# A minibinder against Arenimonas TsaE, mutation by mutation

The surface covered by this 64-residue minibinder was built largely of loops, with contributions from helices and strands, and it mixed prolines, glycines and nonpolar side chains with several aspartates. It belongs to the tRNA threonylcarbamoyladenosine biosynthesis protein TsaE from Arenimonas. All structures were predicted, and every effect came from comparing computed interface scores, not from measurement.

Target sequence: MTAHAADSRSPEDTAALAARLAAVCPPGMTVHLHGDLGAGKSTFARAFLQALGVRGAIKSPTYTLIETYALSDGLDAVHMDLYRIADPDEVDYLSLDDYDGRSRVMLVEWPERGEGHIPPADLRIDLAGEGDVRRIRIDARTADGAAWLAASGLNAA

Starting binder: SYRPRKRTRPQRHRQAYVDFRKSVWFLAAAYRQLLATGSATPEAVQEIVRKLEQAVADYREGLQ

The predicted pose of the binder on its target:
């Protein structure tokens, strides 16, 4: 498994990390964003979407569960937030397999709330706040995720 | 464990297309790495070509 760890000292640092991954995002990827409330998951996701070329309002999916954005390459960026899910069976109502073959990337916040009911991650990202510093760890969960991380240059000396 | 339902024919075709784009993306990245490291030998390029041919075959099969 390939991994990268970094400290982020500002929302701008978190956004820069997201932009590096987005710049080389292969088609058909799934990212799980783990972290407590306020750890920077939404900052990461917003910056990732902006770097993919999403223009205009980026709506929080906390209440809608899914927001979809058309990209210039003919695929969609899909942003999910499962914070409000009380029972993982509720995720089945989202019909996530309808996005098969349509997504460039699926970004899932609070993936543990949907355990067993969401696509597995290519990259797992853990964000934790410690004072004014965020610790960010990126773990590749698949061979495609490892190749993505390598292409980003984040795991190079 | 995540268990998606069976794909319809349009879903299979869309997934085959995304799978093909993914394969091409990773092969292009592999080739760029070979160039950057001076490792683009005829043998290494031949392996990329074989994998590209397999990706094309897989795409065509997915359209069946």
């Amino acid at each position: 498994m390939t991994a990268h760890a970094a400290d982020s000292r500002s929302p701008e640092d978190t956004a820069a990390l997201a932009a590096r991954l987005a710049a080389v995002c292969p088609p058909g990827m799934t990212v799980h964003l783990h972290g407590d409330l306020g750890a920077g998951k939404s900052t990461f996701a917003r910056a990732f979407l902006q770097a993919l070329g999403v223009r205009g309002a980026i709506k929080s999916p906390t209440y809608t569960l899914i927001e979809t954005y058309a990209l210039s390459d003919g695929l969609d960026a899909v942003h999910m937030d499962l914070y409000r899910i009380a029972d993982p069976d509720e995720v089945d109502y989202l019909s996530l397999d309808d996005y098969d073959g349509r997504s460039r990337v699926m970004l899932v916040e609070w993936p543990e709330r949907g355990e067993g009911h969401i696509p597995p991650a290519d990259l797992r990202i853990d964000l934790a706040g410690e004072g004014d510093v965020r610790r960010i760890r990126i773990d590749a969960r698949t061979a495609d995720g490892a190749a993505w991380l390598a292409a980003s240059g984040l795991n190079a000396a | 464990s995540y268990r998606p339902r069976k794909r319809t024919r349009p879903q299979r075709h869309r997934q085959a297309y995304v799978d093909f784009r993914k394969s091409v993306w990773f092969l292009a990245a592999a080739y760029r790495q070979l160039l950057a490291t001076g490792s683009a030998t005829p043998e290494a390029v031949q392996e990329i070509v074989r994998k590209l041919e397999q990706a094309v075959a897989d795409y065509r099969e997915g359209l069946q």

The binder met the target through its N-terminal loop and first helix. Mutated positions always refer to the binder, and the starting design served as the first lead.

## Round 1: positions 2, 21 and 22

Y to N at position 2, R to V at 21 and K to D at 22 gave a variant predicted to bind far more weakly, with no reliable pose. The tyrosine had rested on target H117, I118 and P119, while the arginine and lysine had formed salt bridges with target D73 and D144. Any of these losses could have mattered.

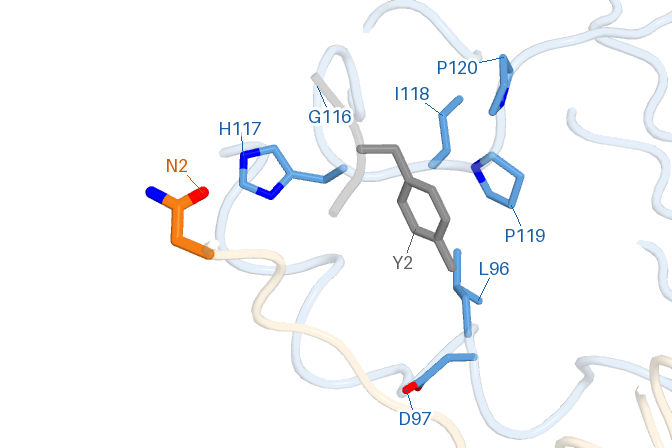
Y to N at position 2, laid onto the earlier pose near target H117, I118 and P119, with the old side chain gray, the new one orange and target residues blue. Dashes in these pictures mark polar contacts in a single prediction; the text follows the consensus of the predictions, so the two can differ.

## Round 2: position 26

With F to V at position 26, the design underperformed in silico. The helix's phenylalanine had lain against target P26, D144 and A147, whereas valine only grazed D144. The short, branched side chain probably lacked the reach for this site.

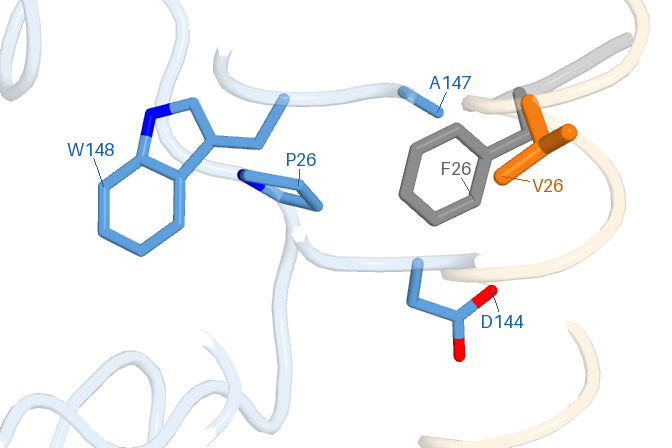
F to V at position 26, beside target P26, D144 and A147.

## Round 3: position 18

V to L at position 18 was predicted to bind more tightly and became the current lead. Leucine kept this helix position's contacts with target P27 and G101 and added G28 and L75. Its extra length seemed to fill a largely nonpolar space better.

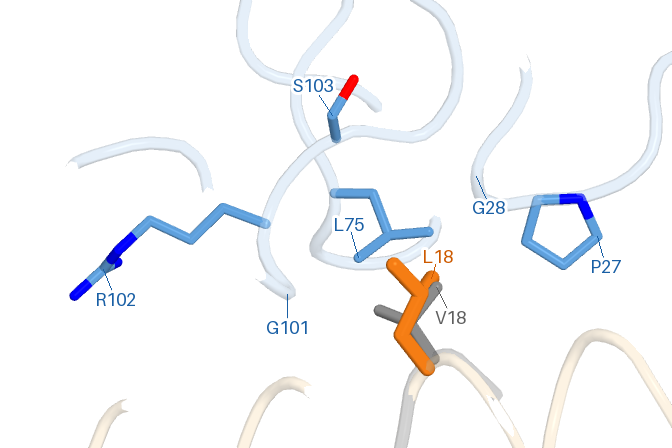
V to L at position 18, among target P27, G28, L75 and G101.

## Round 4: positions 14 and 26

The pairing of R to E at position 14 with F to Q at 26 was far inferior by the score and could not be placed with confidence. The arginine had sat near target R102, a like charge, so glutamate might have seemed suitable. Any benefit may have been outweighed by losing the ring against target P26 and A147, but neither mutation was tested alone.

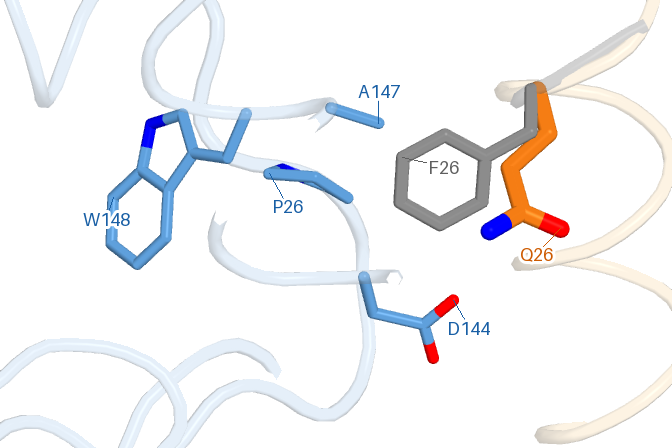
F to Q at position 26, laid onto the earlier pose near target P26, D144 and A147.

## Round 5: positions 11 and 22

After Q to F at position 11 and K to E at 22, predicted binding was far weaker and the pose uncertain. The glutamine had only brushed target D97, but the lysine had paired with target D144. Repulsion between glutamate and that aspartate was a plausible cause, although the new phenylalanine could also have interfered.

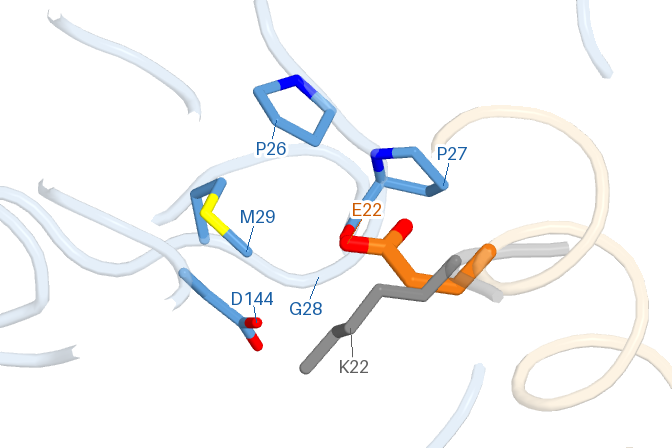
K to E at position 22, laid onto the earlier pose near target P27, M29 and D144.

## Round 6: positions 22, 25 and 26

K to H at position 22, W to I at 25 and F to E at 26 underperformed heavily in silico, yielding no dependable pose. Together they removed the lysine that paired with target D144 and both aromatic side chains around target P26. The glutamate may also have been unwelcome near D144.

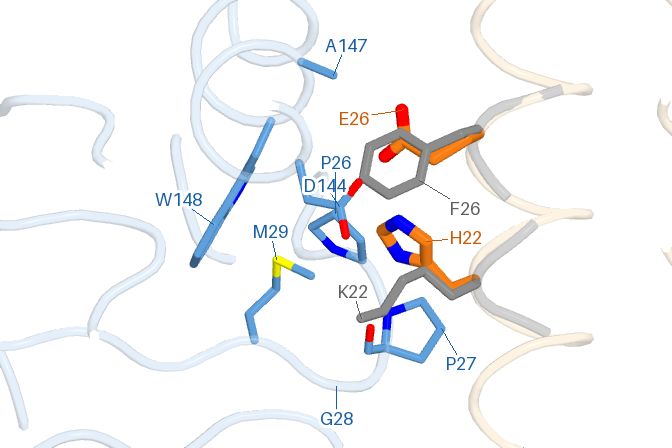
K to H at position 22 and F to E at 26, laid onto the earlier pose near target P26, P27 and D144.

## Round 7: position 14

R to A at position 14 left the score about level, and the current lead stayed. Alanine still touched target G101 and avoided the like charge of target R102, though it gave up packing there. The long side chain appeared dispensable.

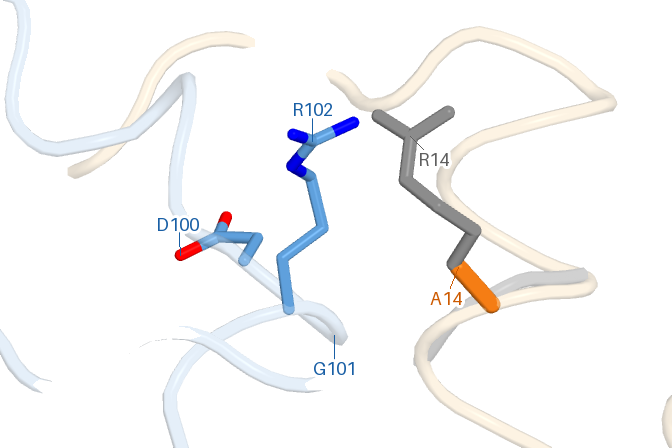
R to A at position 14, next to target G101 and R102.

## Round 8: positions 2, 14 and 15

Y to W at position 2, R to A at 14 and Q to R at 15 together outperformed the current lead in silico and replaced it. In the binder's loop, tryptophan kept the packing on target H117, I118 and P119, with a hydrogen bond to the H117 backbone replacing one to G116. On the helix, position 15 traded a hydrogen bond to the target G101 backbone for a salt bridge with D100. Since the alanine alone had been neutral, the gain probably came from one or both of the other mutations.

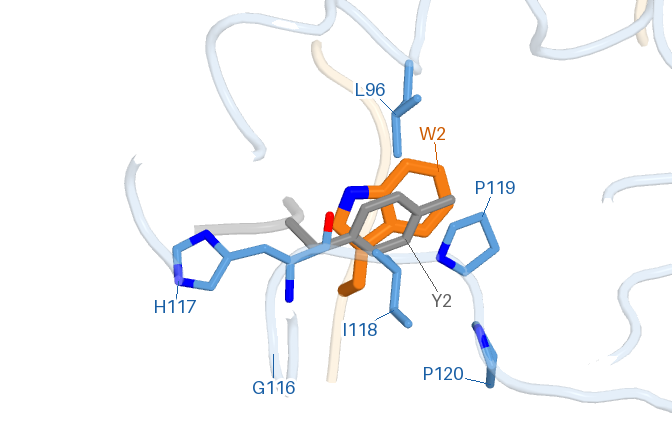
Y to W at position 2 near target H117, I118 and P119, with the old binder laid onto the new pose.

## Round 9: position 15

The variant with R to L at position 15 was predicted to bind more weakly. Leucine leaned on target G101 but could not replace the salt bridge with D100, suggesting that charge was worth more here than nonpolar contact.

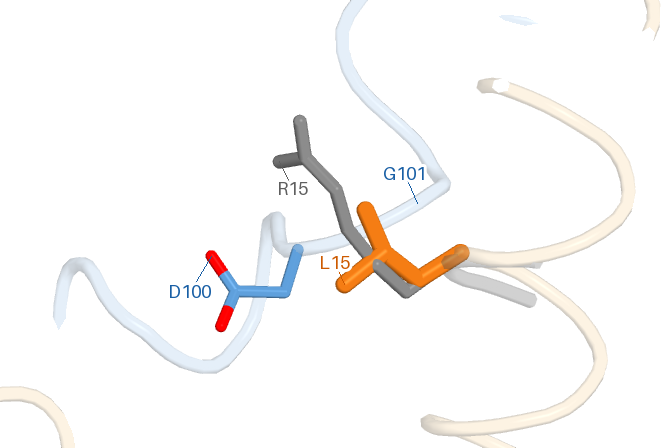
R to L at position 15, beside target D100 and G101.

## Round 10: positions 17 and 26

Combining Y to G at position 17 with F to H at 26 proved superior by the score, and this became the current lead. Position 17 had no lasting target contact before or after. Histidine gave up packing on target P26 and A147 but hydrogen-bonded to D144, while binder W25 picked up A147. A polar ring plausibly suited the aspartate, though an indirect effect of the glycine could not be excluded.

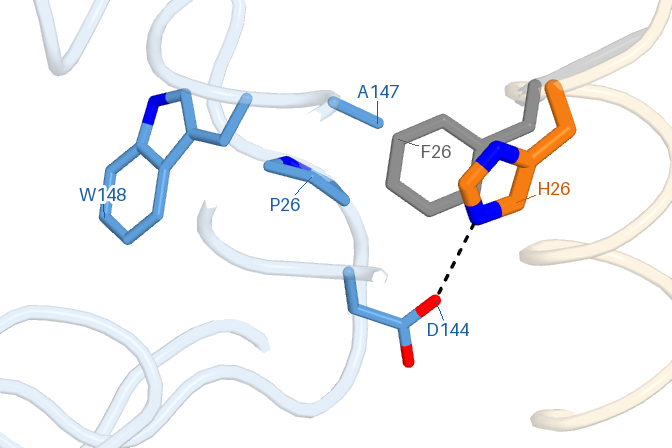
F to H at position 26, near target P26, D144 and A147.

## Round 11: positions 7 and 21

R to A at position 7 with R to F at 21 was far inferior by the score. The loop lost a salt bridge with target D100. Phenylalanine packed against target P27 and L75, but its side chain could not hydrogen-bond to the D73 backbone as arginine had. Either polar loss might have explained the drop.

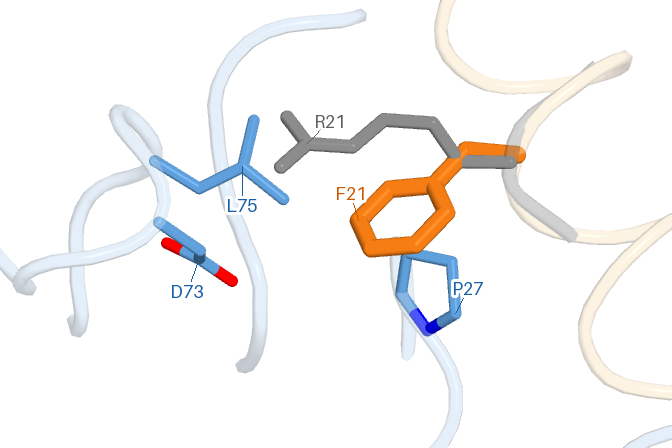
R to F at position 21, among target P27, D73 and L75.

## Round 12: positions 22, 25 and 32

With K to R at position 22, W to A at 25 and R to P at 32, the binder was predicted to bind far more weakly and had no trustworthy pose. The tryptophan had spanned target P26, P27, A147, W148 and A151 and hydrogen-bonded to the V24 backbone, making its removal a likely cause. Position 22 kept its charge. Position 32 had no steady target contact, but proline could have disrupted the helix.

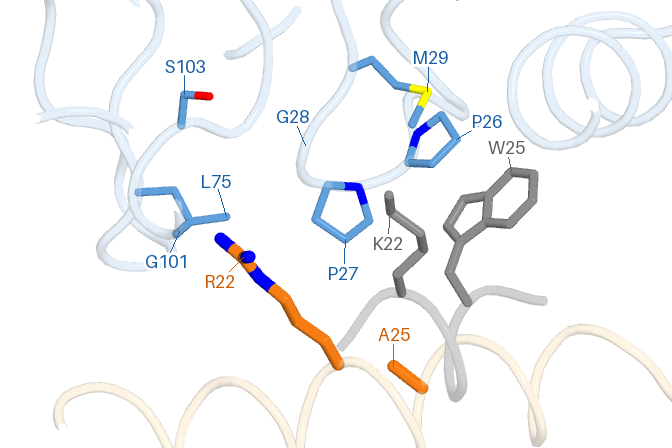
W to A at position 25 and K to R at 22, laid onto the earlier pose near target P26, P27 and G28.

## Round 13: positions 5, 7 and 14

R to H at position 5, R to S at 7 and A to P at 14 underperformed in silico. Position 5 lost only a glancing contact with target D97, but position 7 again lost its salt bridge with D100. Proline touched target G101 and R102 as alanine had, though it may have strained the helix.

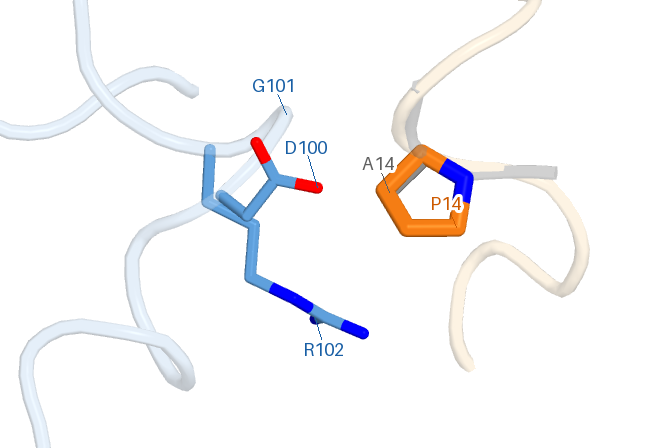
A to P at position 14, beside target G101 and R102.

## Round 14: positions 14, 25 and 26

A to S at position 14, W to F at 25 and H to L at 26 were together far inferior by the score. The pose shifted, and serine hardly reached target G101. Phenylalanine stayed on target V24 through P27 but lacked tryptophan's hydrogen bond and its reach to A147, W148 and A151. Leucine packed on target P26, D144 and A147 without histidine's hydrogen bond. Nonpolar contact alone apparently did not compensate.

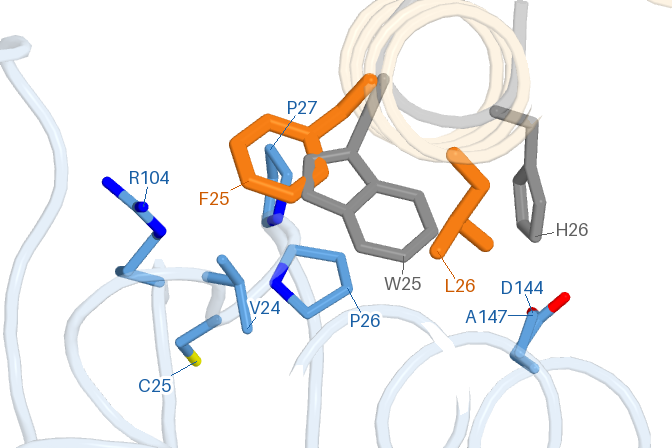
W to F at position 25 and H to L at 26, near target V24, P26, P27 and D144.

## Round 15: positions 5, 15 and 21

Predicted binding was far weaker with R to K at position 5, R to Y at 15 and R to L at 21. Lysine made no stable contact, tyrosine offered target D100 a hydrogen bond in place of a salt bridge, and leucine lost the bond to the target D73 backbone. Binder R7 also let go of D100, so both charge pairs there vanished, which probably contributed.

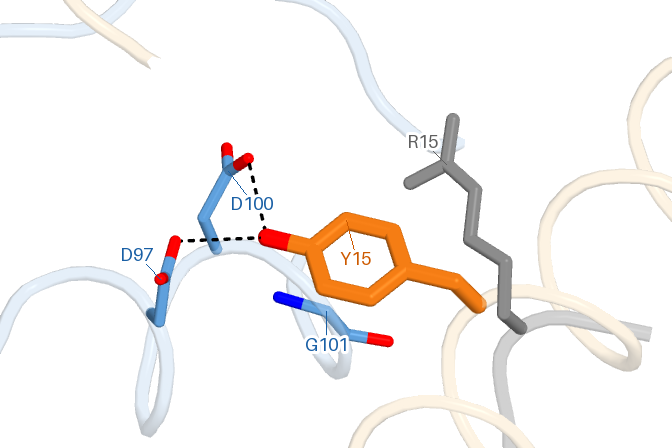
R to Y at position 15, near target D100 and G101.

## Round 16: positions 4 and 5

P to T at position 4 and R to A at 5 performed about the same in silico, so the current lead was kept. The original loop residues had only skimmed target D97 and, for the proline, D100. Binder R3 formed new salt bridges with both aspartates, perhaps offsetting any loss.

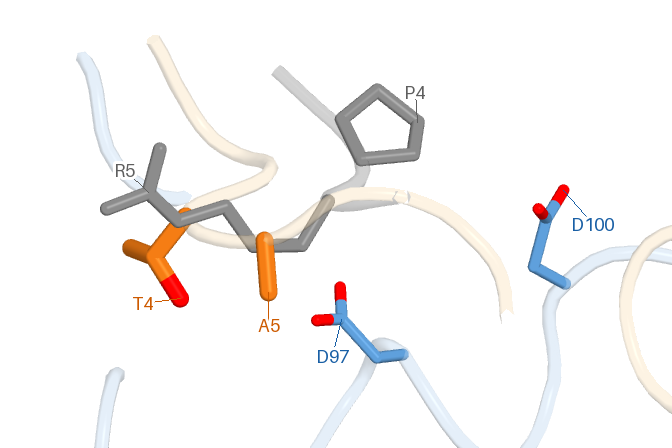
P to T at position 4 and R to A at 5, near target D97 and D100.

## The final design and what the target favors

The best design came from round 10. It had a confidently modelled interface and was predicted to bind far more tightly than the start. It carried Y to W at position 2, R to A at 14, Q to R at 15, Y to G at 17, V to L at 18 and F to H at 26.

Final binder: SWRPRKRTRPQRHARAGLDFRKSVWHLAAAYRQLLATGSATPEAVQEIVRKLEQAVADYREGLQ

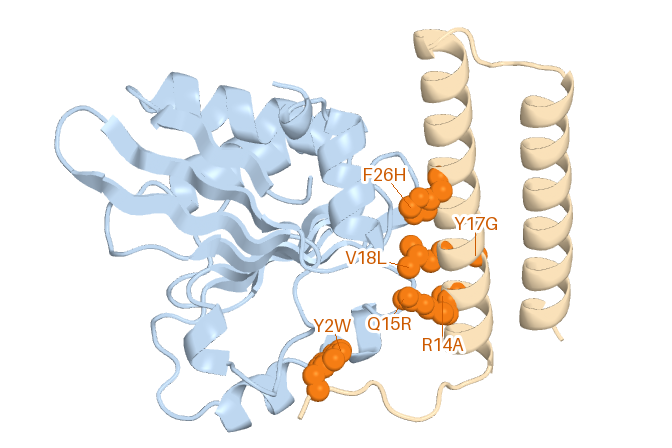
The final complex, with the target pale blue, the binder pale orange and side chains that differ from the start as orange spheres.

The predictions favored large nonpolar side chains at three binder positions: W2 against target L96 and H117 through P120, L18 against target P27, G28, L75 and G101, and W25 between the target's P26–P27 loop and its A147–A151 helix. Of these, only leucine's benefit was isolated.

Around them, the models favored partners for the target's aspartates: binder R7 and R15 for D100, R21 for the backbone of D73, and K22 and H26 for D144. Alanine sufficed at position 14, and positions 4 and 5 tolerated change.

The predictions argued against valine at 26 and leucine at 15, each tested alone. On the weaker evidence of combined mutations, they also disfavored acids facing target D144, anything smaller than tryptophan at 25, nonpolar residues at 21, loss of the arginine at 7, and proline within the binding helix.